The target is a bacterial DUF1877 domain-containing protein. Its site spans helices, a strand and loops, and mixes acidic side chains with hydrophobic ones.

Target sequence: MLGVHFAITEDQERSLLAADGDDDAVAEILEELEESWDDDQLKVDTDKAWIPIHRCLTDGTLDPDGGAYPLSHAVLGGRHLHEEFYVVYVAAAEVRDVAEALRPLDEDWFRDRFADALRGEDDDFEYTWTNYVDLRGFYDRAAASGRAVLFTAT

Starting design, a helical minibinder of 69 residues: NPIEEALERLRRAEERVRRARGRGGRERVRRRVAVGFFLYLYRKLSREEAREFLEEYRDDPIIRAILSF

All structures and outcomes here are computed predictions, not laboratory measurements. Each variant is made from the current lead, initially the starting design. Changed residues always belong to the binder, and their contact partners to the target.

## Variant 1

Leucine 39 goes to serine and arginine 43 to tyrosine, both in helix 2. Leu39 nestles among the target's Trp50, Leu62, Leu76 and Tyr86; Arg43 forms salt bridges with Asp63 and Asp65.

Predicted binding is greatly impaired. Ser39 reaches only Tyr86, with a hydrogen bond, while Tyr43 rests against Leu62, Asp63 and Pro64. Lost hydrophobic burial and lost charge pairing may both contribute.

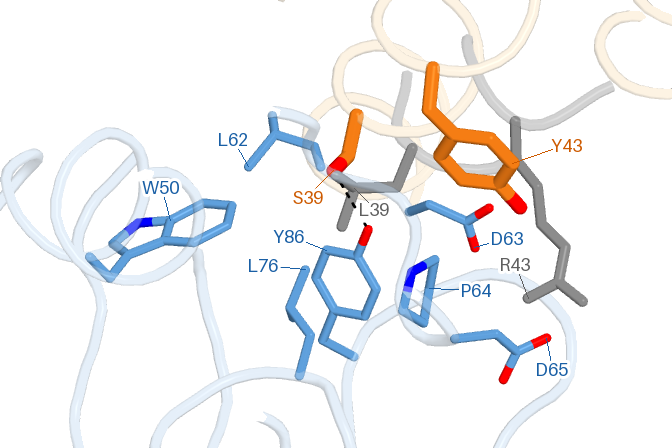
Leucine 39 to serine and arginine 43 to tyrosine, old side chains gray and new orange, with target residues including Trp50, Asp63 and Tyr86 in blue. Dashes in these pictures mark polar contacts in a single prediction; the text goes by what most predictions agree on, which may be fewer bonds.

## Variant 2

Arginine 16 goes to lysine and valine 33 to arginine. From helix 1, Arg16 pairs with target Asp23, Asp24 and Glu84 and lies against His82 and Phe85. Val33, in helix 2, touches Glu84 and Phe85.

The changes are predicted to make the binder far less potent. Both new residues pair with Glu84, but the Asp23 and Asp24 bridges disappear, including that of binder Arg19. Lysine probably cannot span these acids as arginine's broad guanidinium group does.

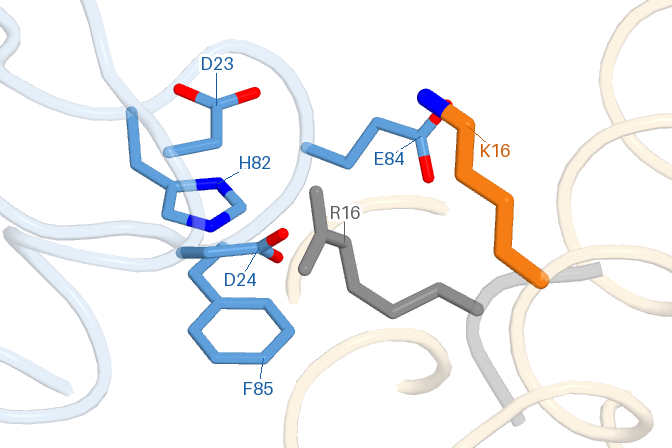
Arginine 16 to lysine, with target Asp23, Asp24 and Glu84.

## Variant 3

Arginine 12 and phenylalanine 69 both go to tryptophan. Arg12, in helix 1, grazes target Glu84; the terminal Phe69 rests on Met1.

In the model, this variant binds worse. The tryptophans keep similar contacts, but binder Phe38 leaves Met1, perhaps crowded by the larger terminal ring.

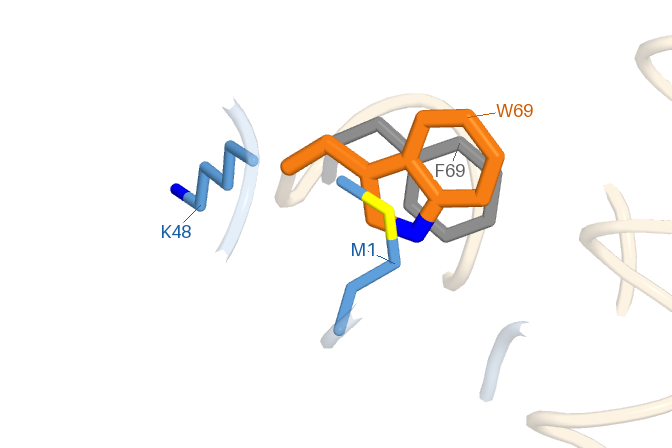
Phenylalanine 69 to tryptophan, with target Met1 and Lys48.

## Variant 4

Arginine 9 goes to isoleucine and phenylalanine 69 to tyrosine. Arg9, in helix 1, hydrogen-bonds to the backbone of target Glu83; Phe69 touches Met1.

Computed binding is impaired. Tyr69 stays on Met1, whereas Ile9 has no stable partner, suggesting that the lost hydrogen bond matters.

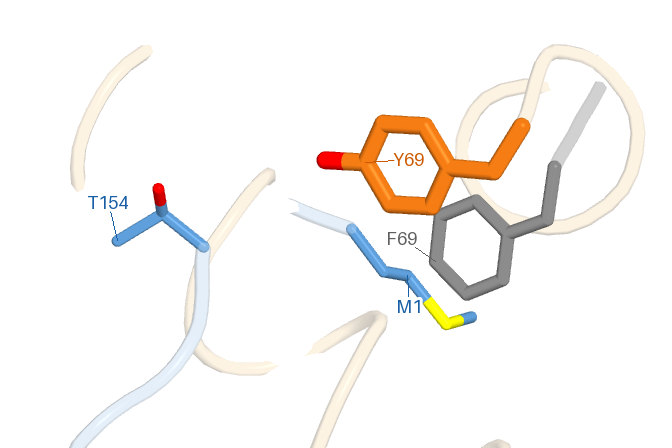
Phenylalanine 69 to tyrosine, with target Met1 and Thr154.

## Variant 5

Phenylalanine 38 goes to glutamate and leucine 39 to isoleucine. Phe38, in helix 2, covers target Met1 and Leu62, beside Leu39's hydrophobic pocket.

The pair is expected to lower potency. Glu38 only brushes Met1, and Ile39 keeps Trp50 and Tyr86 but trades Leu62 and Leu76 for Pro64. Both charge and altered branching may suit this nonpolar surface poorly.

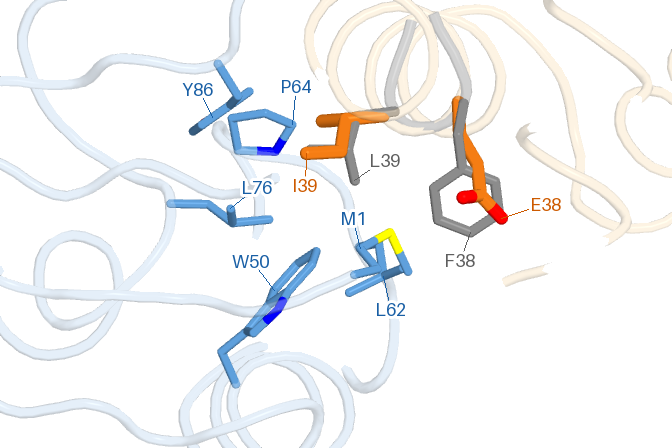
Leucine 39 to isoleucine and phenylalanine 38 to glutamate, with target Met1, Trp50 and Leu62.

## Variant 6

Arginine 12 goes to methionine and arginine 28 to histidine. Arg12 skims target Glu84; Arg28, in helix 2, pairs with Glu31.

The variant is predicted to bind much like the current lead. Met12 still skims Glu84, and His28 loses the bridge and grazes Glu34. That bridge may be dispensable, or offset by a new backbone hydrogen bond between binder Ala13 and Glu84.

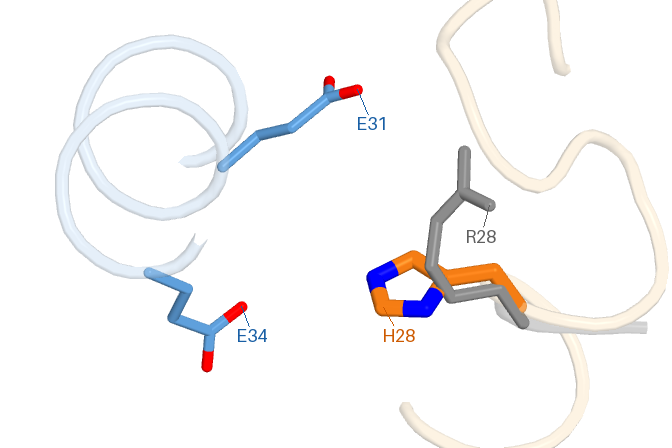
Arginine 28 to histidine, with target Glu31 and Glu34.

## Variant 7

Valine 35 goes to glutamate and phenylalanine 38 to tryptophan. Val35, in helix 2, sits among target Met1, Trp50, Ala153 and Thr154; Phe38 meets Met1 and Leu62.

Modelled binding is severely impaired. Glu35 retains only Met1 and Ala153, while Trp38 meets Ile51 and Leu62. Burying a carboxylate is a likely cost, though neither change is tested alone.

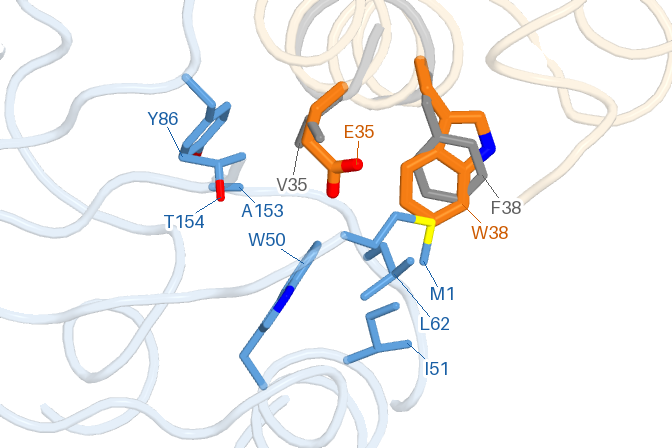
Valine 35 to glutamate and phenylalanine 38 to tryptophan, with target Met1, Trp50 and Ile51.

## Variant 8

Arginine 47 goes to tyrosine and phenylalanine 69 to glutamine. Arg47, in helix 3, pairs with target Glu121 but lies near Arg55; Phe69 leans on Met1.

Predicted potency stays about equal. Tyr47 merely brushes Glu121, Gln69 grazes Met1 and Lys48, and binder Arg43 gains Pro64. Relief from Arg55's repulsion may balance the lost bridge.

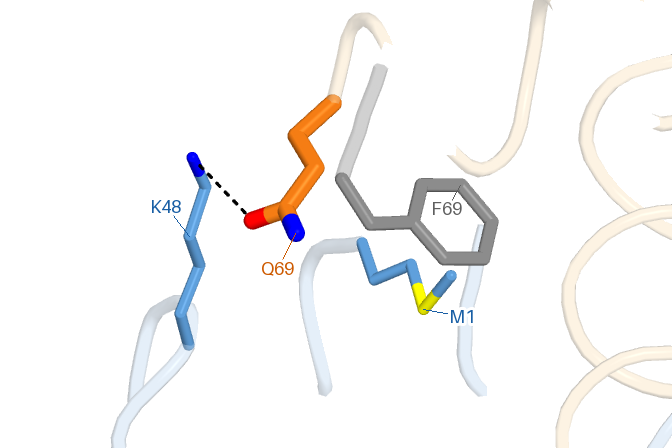
Phenylalanine 69 to glutamine, with target Met1 and Lys48.

## Variant 9

Arginine 28 goes to lysine and leucine 39 to tryptophan. Arg28 pairs with target Glu31; Leu39 occupies the Trp50 pocket.

The computed result is weaker binding. Lys28 loses the bridge. Trp39 keeps leucine's partners and adds Pro64, but binder Val35 leaves Trp50 and binder Phe38 leaves Leu62. The bulky ring may displace its neighbours.

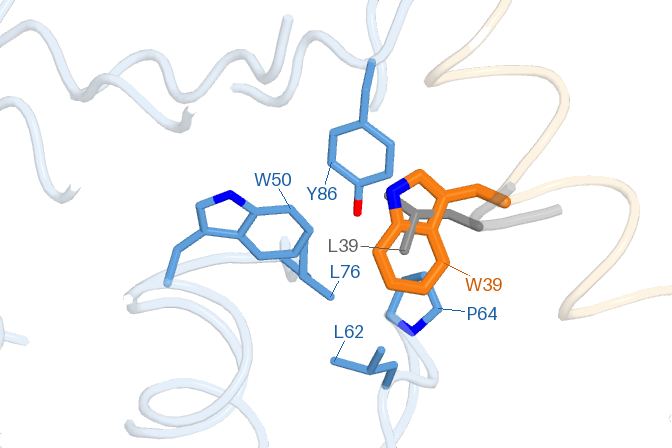
Leucine 39 to tryptophan, with target Trp50, Leu62 and Pro64.

## Variant 10

Alanine 13 goes to serine and arginine 43 to lysine. Ala13, in helix 1, scarcely reaches target Glu84; Arg43 pairs with Asp63 and Asp65.

Predicted binding is improved, and this variant becomes the current lead. Ser13 hydrogen-bonds to Glu84 through both backbone and side chain, while Lys43 preserves the bridges. The added hydroxyl is a plausible reason, but lysine may also contribute.

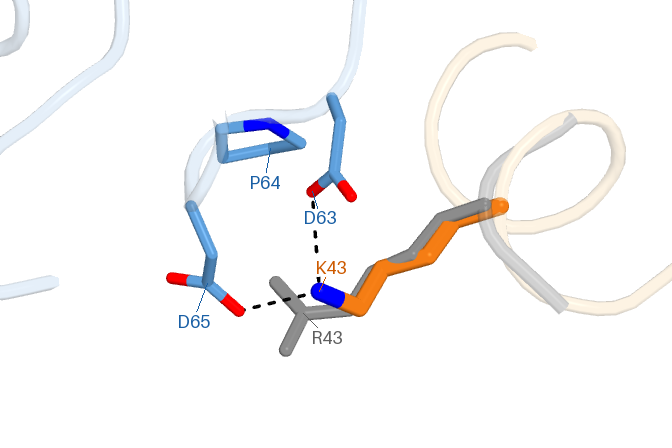
Arginine 43 to lysine, with target Asp63, Pro64 and Asp65.

## Variant 11

Arginine 9 goes to glutamate and isoleucine 66 to lysine. Arg9 now hydrogen-bonds to the backbone of target Glu83 and Glu84; Ile66, in helix 4, has no consistent partner.

The changes are expected to cut potency sharply. The binder cannot be placed reliably, so its contacts offer no explanation. Repulsion from the acidic loop or a disturbed binder fold are possibilities.

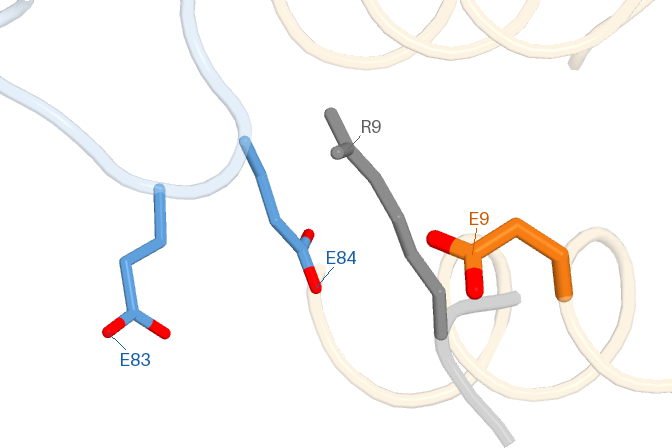
Arginine 9 to glutamate, with target Glu83 and Glu84.

## Variant 12

Serine 13 and valine 35 both go to alanine. Ser13 bonds to target Glu84; Val35 currently touches Met1, Ala153 and Thr154.

The model has this variant binding worse. Ala13 loses the hydrogen bonds, consistent with a useful role for serine. Ala35 keeps its partners but probably fills the space less well.

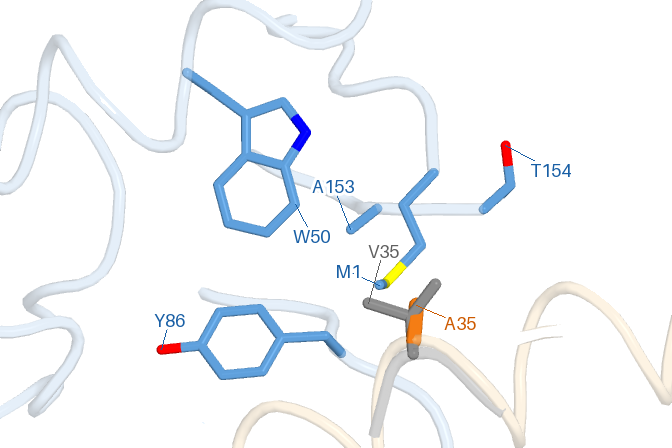
Valine 35 to alanine, with target Met1, Ala153 and Thr154.

## Variant 13

Arginine 16 goes to leucine and arginine 32 to glutamate. Arg16 bridges target Asp23, Asp24 and Glu84. Arg32, in helix 2, pairs with Glu34, hydrogen-bonds to Thr152 and lies along Leu30, Phe85 and Thr154.

Computed binding is greatly impaired. Leu16 touches only Glu84, and Glu32 keeps Phe85 and Thr154 but faces Glu34's like charge. Lost attraction and new repulsion probably combine.

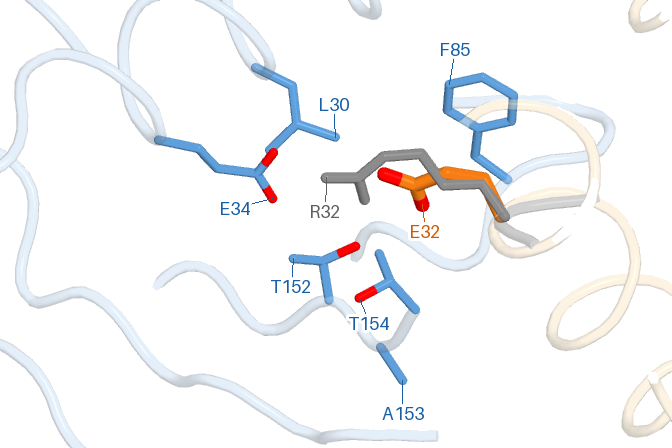
Arginine 32 to glutamate, with target Leu30, Glu34 and Phe85.

## Variant 14

Arginine 16 goes to valine and phenylalanine 69 to leucine. Arg16 engages the target's acidic cluster, and Phe69 its Met1.

Predicted potency falls steeply. Leu69 keeps Met1 and adds a backbone hydrogen bond to Lys48. Val16 only touches Glu84, and binder Ser13 loses its backbone bond there, making position 16 the likelier cause.

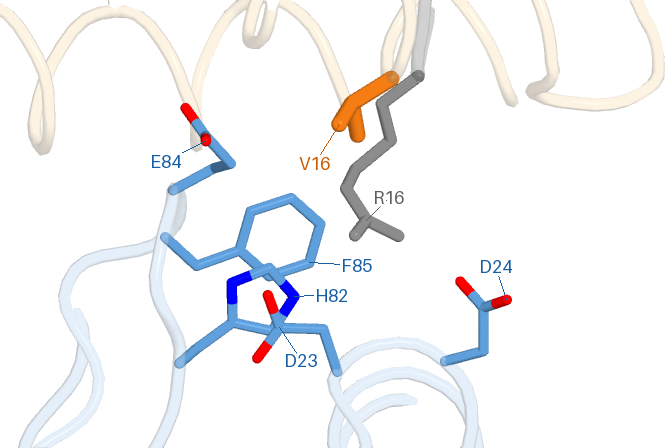
Arginine 16 to valine, with target Asp23, Asp24 and Glu84.

## Variant 15

Arginine 12 goes to glutamate and alanine 65 to proline. Arg12 lightly contacts target Glu84; Ala65, in helix 4, has no lasting target contact.

This variant is predicted to bind far worse. Glu12 puts negative charge beside Glu84, and Pro65 gains no partner. Repulsion, proline's tendency to break helices, or both could be responsible.

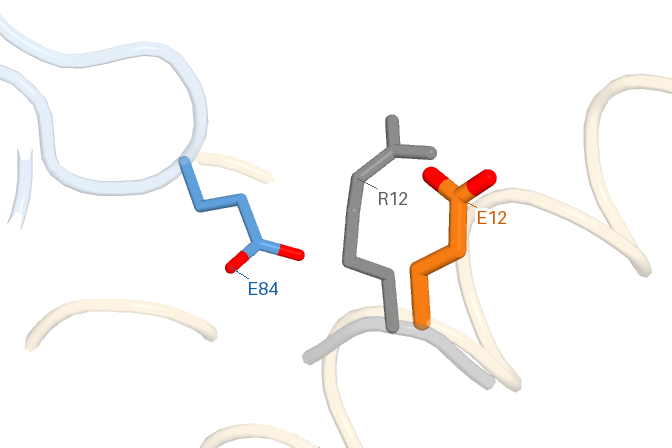
Arginine 12 to glutamate, with target Glu84.

## Variant 16

Phenylalanine 38 goes to tryptophan and phenylalanine 69 to serine. Both old rings touch target Met1, and Phe38 also meets Leu62.

Modelled binding is improved, and both changes enter the current lead. Trp38 keeps those partners and adds Ile51, Ser69 stays against Met1, and binder Arg31 reaches Thr154. The indole may cover more hydrophobic surface, perhaps helped by the smaller terminal residue. This suggests that binder Glu35 is the main liability in variant 7.

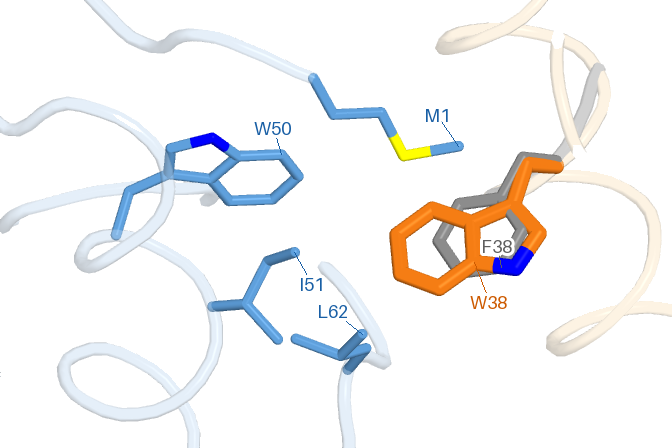
Phenylalanine 38 to tryptophan, with target Met1, Ile51 and Leu62.

## Variant 17

Arginine 16 goes to leucine and isoleucine 62 to valine. Arg16 bridges the target's acidic cluster; binder Ile62, in helix 4, makes no persistent target contact.

The changes are predicted to reduce potency. Leu16 retains only Glu84, and binder Ser13 loses its backbone bond. Binder Arg9 and Arg12 now pair with Glu84, apparently without making up for Arg16.

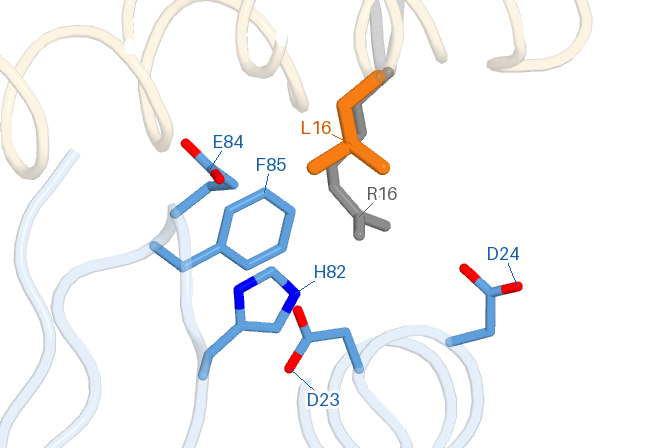
Arginine 16 to leucine, with target Asp23, Asp24 and Glu84.

## What the target wants

The best design is variant 16, predicted to bind far better than the start. It carries alanine 13 to serine, phenylalanine 38 to tryptophan, arginine 43 to lysine and phenylalanine 69 to serine.

Final sequence: NPIEEALERLRRSEERVRRARGRGGRERVRRRVAVGFWLYLYKKLSREEAREFLEEYRDDPIIRAILSS

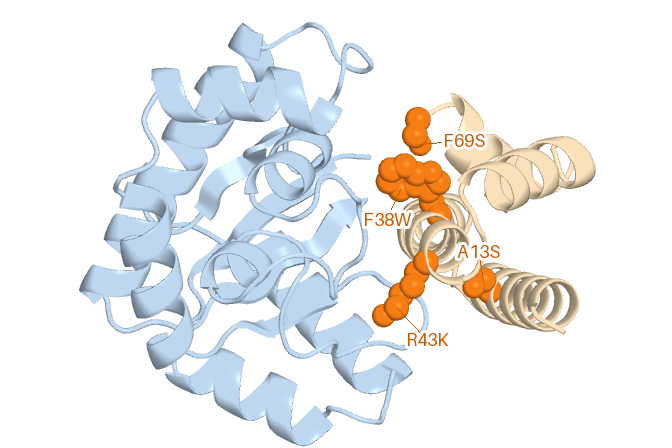
The final complex, target pale blue and binder pale orange, with side chains that differ from the start as orange spheres.

The predictions favor a hydrophobic centre on binder helix 2: compact valine at 35, tryptophan at 38 over target Met1, Ile51 and Leu62 (alongside a small residue at binder position 69), and leucine at 39 in the target's Trp50 pocket.

Around it, they favor positive charges and hydrogen-bond donors: arginine at 16 for target Asp23, Asp24 and Glu84, arginine at 32 for Glu34, lysine at 43 for Asp63 and Asp65, and arginine at 9 and serine at 13 for the Glu83–Glu84 loop. Binder positions 28 and 47 appear more tolerant.

Because the changes come in pairs, individual preferences remain inferences. The predictions argue against replacing binder Arg16, resizing or reshaping Leu39, putting glutamate in the hydrophobic centre or beside target acids, and placing proline in helix 4.